The starting design is an 84-residue minibinder against an ATP/GTP-binding protein from Streptomycetaceae, and it meets the target mainly through its second and third helices.

Target sequence: METPHLSGSLIVLVGPPGAGKSTYARRHFPTGRLCLDDYRQMATDNAADQSATPTAAQIQNLLLEARLARGLTTVVDSTNVLPHVRAGLLAHARYYQRPAVAILFELPLAICQARNAARTRQVPQDVVRELHQTTPTAEQLAIEGFTDIRTVDLAQTPAHLGGRTA

Starting design: MKEKIKELEKRFEELKEEIKELPKSKDDGDFEERRKKLLKAFDDFYEEFMKVLRKDLTGEDLRILARIGKTLNQLFYQIFPYDI

Predicted structure:
């Protein structure tokens, strides 16, 4: 992957649960990953406590602003499938004069659902379907003003290695 | 342009007030209908927000948009807490 071309950027991962976003982010961006699960865990001792998501989003916004102000590479590791969520991120990137890059995870619904079902903390499958249906196209992301759009498919997000046999 | 930003700020404040009026308990009989109306209002606001964001704006105007965008996302998660 062309990670060096992304230095100093706001990187927005886009895709439903089960698409491999966190695994991809940890592999390609050793620092700067912002994840609401972590902030919910810190705030409530329960990463699955969705009632804490507004608080987790406030924590994420503070870190986002601090990193963008310093020109640090920042990866927002959430579904980011809703246009107004992306609009807020784009406005921040523009304000701090940082490039905004989208990494779009285009995997079949069935794969996302299977991977979600294999996770310790699962999202309800009907929510996975809804978020998958809501996932934007690369064309929509380009219209929104992302300066670079990368697409990641099944071949680039293999299942966790322990779950496969040749 | 300043007029468009004032309109966005006004609409943003209206969204904040509507969220404050959303029932705290799900036992209110019209909670789901009000939630759907708020989701529609977020979609409408997004369209106007993006129209303004795409314009050639000064740094202060961009600061205002960034503040609105930050707060808008926080408010949205009060209506739809699933982010995963």
């Amino acid at each position: 992957m062309e990670t060096p071309h992304l230095s100093g950027s706001l990187i927005v991962l886009v895709g439903p649960p089960g698409a491999g976003k966190s695994t991809y982010a940890r592999r390609h961006f050793p620092t700067g990953r912002l994840c609401l699960d972590d902030y919910r865990q810190m705030a409530t001792d329960n990463a699955a406590d969705q009632s804490a998501t507004p608080t987790a989003a406030q924590i994420q916004n503070l870190l986002l602003e601090a990193r963008l102000a310093r020109g640090l590479t920042t990866v927002v590791d959430s579904t980011n499938v809703l246009p107004h969520v992306r609009a807020g991120l784009l406005a921040h990137a523009r304000y701090y004069q940082r490039p905004a890059v989208a990494i779009l995870f285009e995997l079949p619904l069935a794969i996302c659902q299977a991977r979600n079902a294999a996770r310790t903390r699962q999202v309800p499958q009907d929510v996975v379907r809804e978020l998958h249906q809501t996932t934007p196209t690369a064309e929509q992301l380009a219209i929104e003003g992302f300066t670079d759009i990368r697409t990641v498919d099944l071949a680039q997000t293999p299942a966790h290695l322990g779950g496969r046999t040749a | 342009m300043k007029e468009k930003i004032k309109e966005l700020e006004k609409r943003f404040e209206e969204l904040k007030e509507e969220i404050k009026e959303l029932p705290k308990s799900k036992d209110d009989g019209d909670f789901e209908e009000r939630r759907k109306k708020l989701l529609k209002a977020f979609d409408d606001f997004y369209e106007e927000f993006m129209k303004v964001l795409r314009k050639d704006l000064t740094g202060e105007d961009l600061r205002i948009l960034a503040r609105i965008g930050k707060t808008l996302n926080q408010l949205f998660y009060q209506i739809f807490p699933y982010d995963i």

Binder helix 2 lays Y46, F49, M50 and L53 along the target helix running from P83 to Y95. Binder helix 3 contacts the same helix and reaches across to target residues between T53 and E65, where binder K70 forms a salt bridge with E65. All structures and effects here come from comparing computed models, and none is measured. Each mutant is made from, and judged against, the best design so far, called the baseline.

The first mutant is L62E, in helix 3, where the leucine rests against target R94 and Y95. The predicted verdict is essentially unchanged binding. The glutamate only grazes R94, and binder L53 loses its backbone hydrogen bond to that residue. Elsewhere, binder F42 and D43 engage target H84 and binder N73 meets target G88, so gains may offset losses. The mutation is not kept.

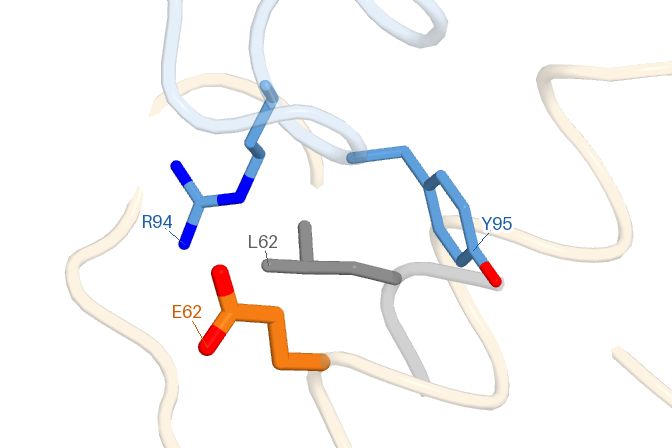
L62E beside target R94 and Y95, with the old side chain gray, the new one orange and target residues blue. The close-ups each come from a single predicted structure, whose polar contacts are dashed; some don't hold up in repeat predictions, and the text doesn't count them.

Y46R/L53Y alters two helix 2 residues. Y46 lies against target P83, H84 and A87 and hydrogen-bonds to E144, while L53 contacts target L90 and A91 and makes a backbone hydrogen bond to R94. When the pair is introduced, predicted binding stays about the same, and the baseline stands. R46 retains only H84, and Y53 covers A87 and A91. The tyrosine ring plausibly supplies enough nonpolar surface to stand in for leucine, though the two effects cannot be separated.

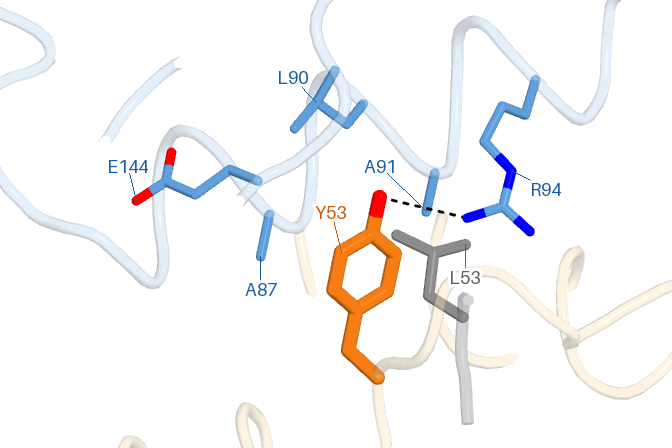
L53Y with target A87, L90, A91, R94 and E144.

L65Y replaces a helix 3 leucine that just brushes target A91. After this mutation, the binder shows a large loss in predicted affinity. The model cannot place the mutant reliably, so its contacts are unknown. A tyrosine may be too bulky here, or may disturb the binder's own packing.

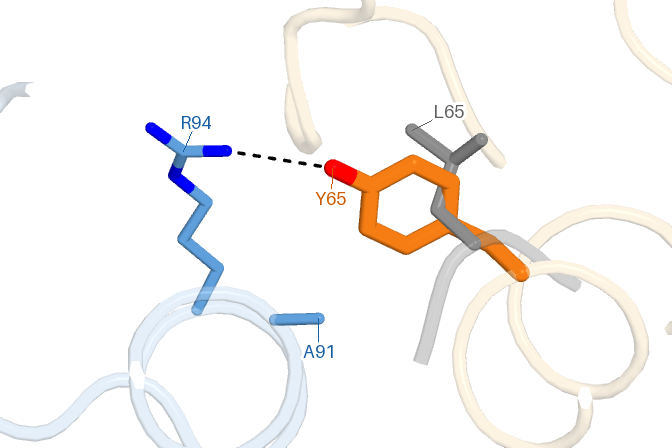
L65Y near target A91 and R94.

D43H/K70T is examined next. D43, in helix 2, has marginal contact with target H84, and K70, in helix 3, lies against target N61 and H92 while pairing with E65. Modelled binding is about unaffected, and neither mutation is kept. H43 makes no lasting contact. T70 gives up the salt bridge but still touches N61 and H92 and adds a backbone hydrogen bond to N61, which may compensate.

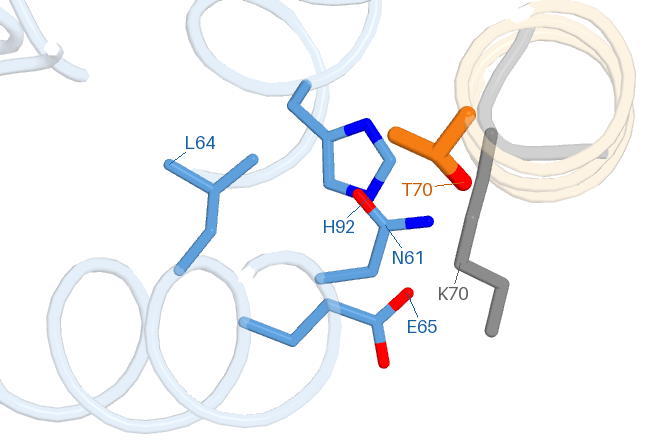
K70T with target N61, L64, E65 and H92.

G69L adds a side chain to helix 3 where the glycine skims target G88. The binder's predicted hold on the target is looser, and no dependable pose emerges. Two facing glycines let helices approach closely, so a leucine probably wedges them apart.

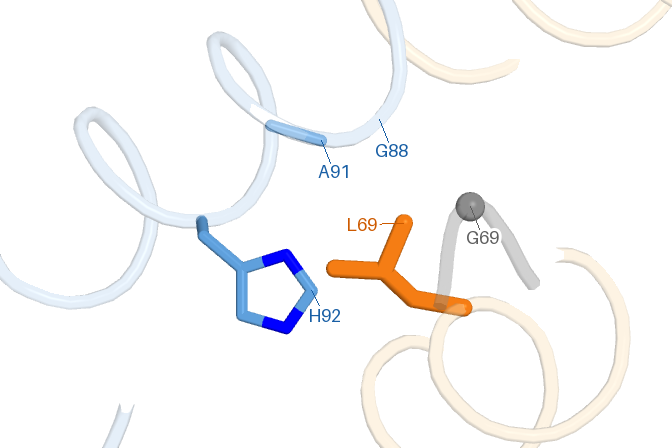
G69L facing target G88, A91 and H92.

F49L/L53I changes neighbors on one face of helix 2, with F49 covering target A87 and A91, and L53 covering L90 and A91. The pair seems to hurt binding in the model, and the placement becomes uncertain. Both replacements are hydrophobic, which suggests that shape matters too: leucine is smaller than phenylalanine, and isoleucine branches closer to the backbone than leucine. Either could be responsible.

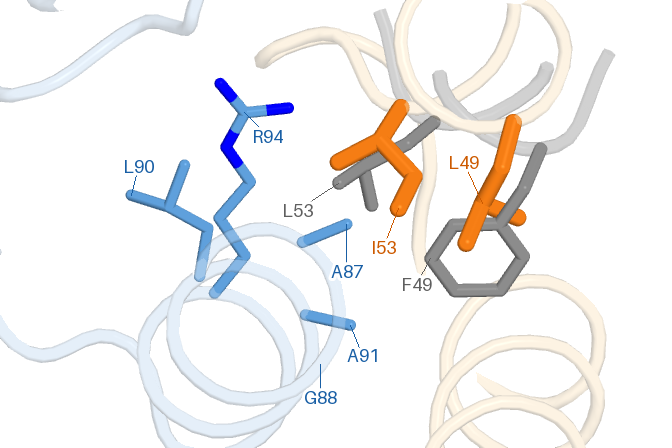
F49L/L53I with target A87, G88, L90, A91 and R94.

D43S replaces the aspartate at the fringe of target H84. The computed verdict is little change in binding, and the mutation is dropped. Like histidine before it, serine finds no consistent partner, suggesting that this position contributes little.

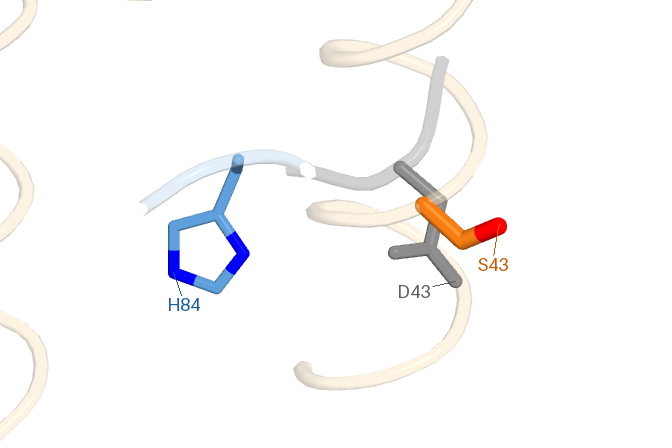
D43S near target H84.

L53E puts a carboxylate in place of the leucine that sits on target L90 and A91, beside R94. When it is introduced, predicted binding is greatly weakened, and the binder has no well-defined position. Although R94 offers an opposite charge nearby, burying glutamate against a nonpolar patch likely costs more than any pairing returns.

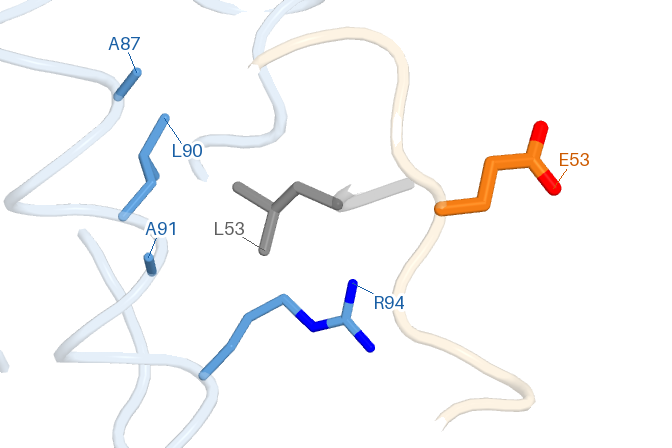
L53E laid onto the baseline's pose, with target A87, L90, A91 and R94.

L53H puts an imidazole ring at the same contact with target L90 and A91. The binder shows a loss in predicted affinity, again without a trustworthy pose. Tyrosine was tolerated here alongside Y46R, so the trouble is probably histidine's smaller, more polar ring and not rings in general.

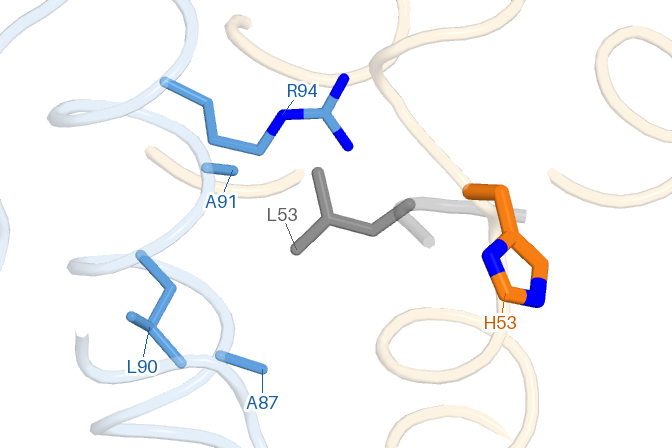
L53H laid onto the baseline's pose, with target A87, L90, A91 and R94.

L53A trims that leucine to a methyl group over target L90 and A91. Modelled binding is sharply diminished, and the arrangement of the complex is unresolved. Alanine adds neither charge nor bulk, which implies that the leucine's nonpolar volume is itself needed to fill the site.

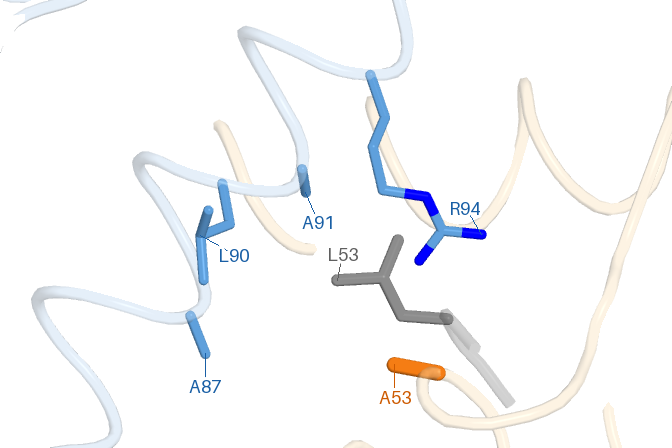
L53A with target A87, L90, A91 and R94.

R63K exchanges one positive residue for another in helix 3, where the arginine leans on target Y95. The predicted hold is tighter, and this mutant becomes the baseline. K63 keeps the Y95 contact, and binder D83, near the C-terminus, gains a backbone hydrogen bond to target Q50. The slimmer lysine may let the binder settle differently, but the local contacts do not explain the gain.

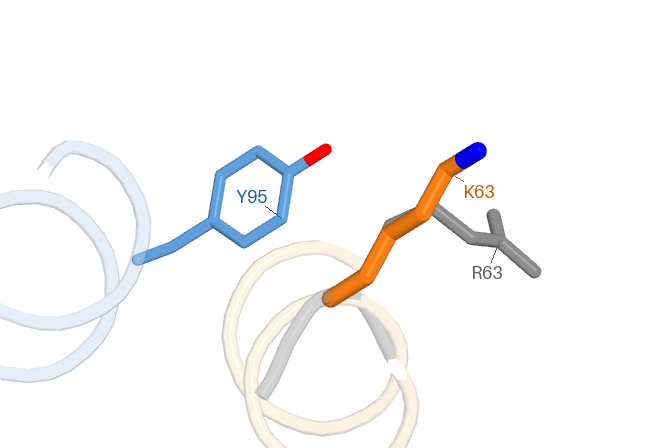
R63K against target Y95.

L53E/Q74T pairs the glutamate at position 53, where leucine now touches target L90, A91 and R94, with a threonine in helix 3, where Q74 meets target Q58. The combination seems to hurt predicted binding badly and yields no credible pose. L53E alone was similarly damaging, so it could account for the result, and the effect of Q74T remains unknown.

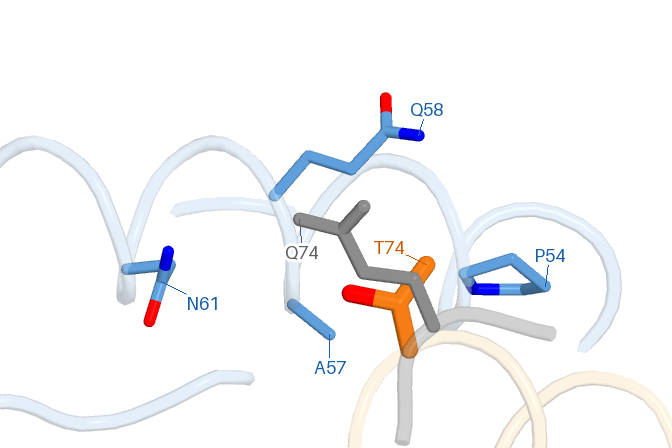
Q74T with target P54, A57, Q58 and N61.

F42I/N73Q changes helix 2 at F42, which has no stable target contact, and helix 3 at N73, which touches target H84 and V85 in this baseline. The predicted verdict is greatly improved binding, and both mutations are carried forward. I42 now reaches H84, and Q73 stays on V85. The binder's C-terminal loop also changes partners: F80 meets target L131 and Y82 meets target P124, while the backbone hydrogen bonds from binder P81 to target T53 and from binder D83 to target Q50 disappear. The added nonpolar contact may drive the gain, but neither mutation can be credited alone.

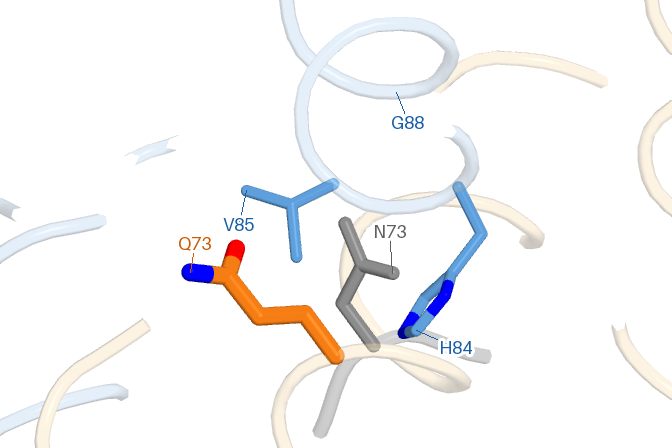
N73Q with target H84, V85 and G88.

K63I places a branched hydrophobic residue where the lysine rests on target Y95. With it in the baseline, predicted binding is much weakened, so K63 stays. I63 still touches Y95, but binder F49 loses target A91, binder K70 loses its salt bridge to target E65, and binder F80 loses target L131. Since arginine and lysine both do better, the position likely needs a long, flexible or positive side chain, and touching Y95 is not enough.

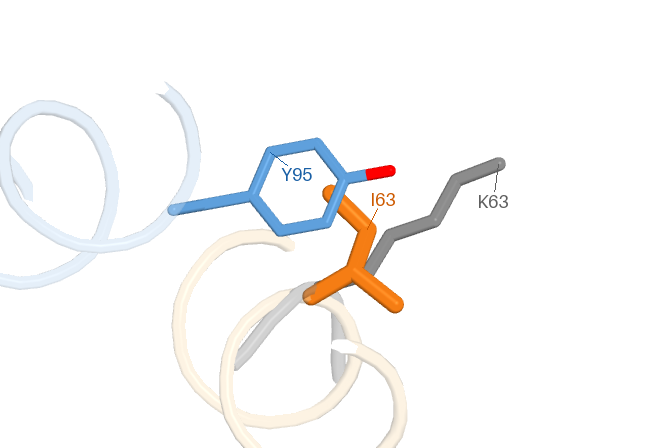
K63I against target Y95.

Y46F removes the hydroxyl from the helix 2 tyrosine that contacts target P83, H84 and A87 and hydrogen-bonds to E144. The binder shows a gain in predicted affinity, and the mutation is kept. F46 stays on H84 and A87 without the P83 contact or the hydrogen bond, while binder K70 leaves target H92 and binder Q73 leaves target V85. These losses do not explain an improvement. The hydroxyl may have cost more to bury than its bond repaid, and the earlier tolerance of Y46R/L53Y also suggests that the bond is dispensable.

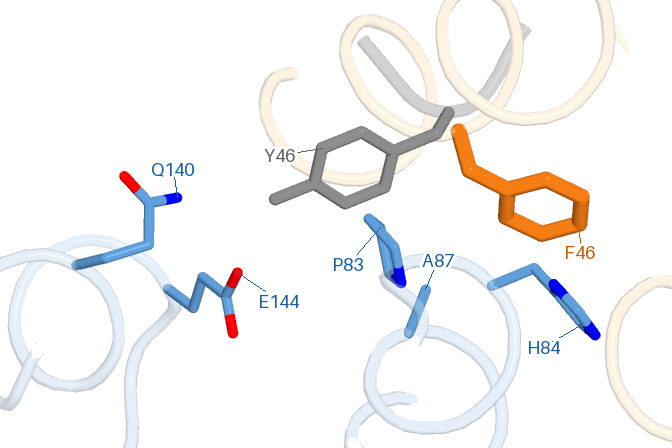
Y46F with target P83, H84, A87, Q140 and E144.

The best design overall is F42I/Y46F/R63K/N73Q. It is predicted to bind far better than the starting design, with a confidently modelled interface.

Final design: MKEKIKELEKRFEELKEEIKELPKSKDDGDFEERRKKLLKAIDDFFEEFMKVLRKDLTGEDLKILARIGKTLQQLFYQIFPYDI

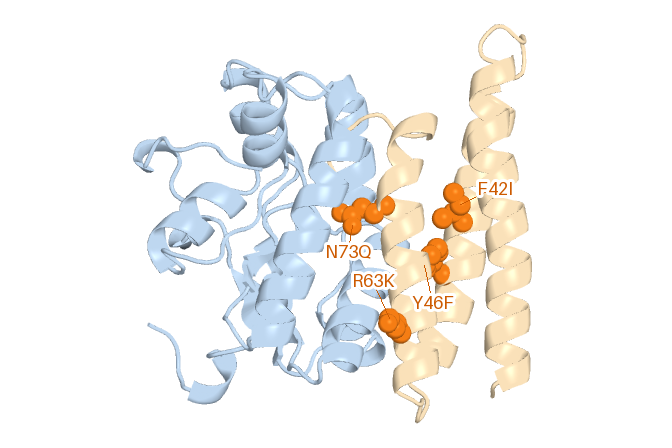
The final complex, with the target pale blue, the binder pale orange and side chains that differ from the start as orange spheres.

The predictions favor a binder that covers the target's H84 to Y95 helix with well-fitted nonpolar side chains. Binder I42, F46, L72 and F76 gather around target H84, while F49, M50 and L53 cover target A87, L90 and A91. Position 53 needs a sizeable, mostly hydrophobic residue, with leucine the best supported, and position 46 favors phenylalanine over tyrosine. Lysine is the preferred residue at 63, against target Y95, and I42 and Q73 are supported as a pair.

In the final model, binder F80 and Y82 extend the interface to target L131, P124 and V127, and binder D83 pairs with target R40 despite the nearby like charge of D37, though none of these was mutated. Binder positions 43, 62 and 70 appear tolerant of the replacements tried. The changes to avoid are glutamate, histidine or alanine at 53, the F49L/L53I combination, isoleucine at 63, and added bulk at 65 or 69.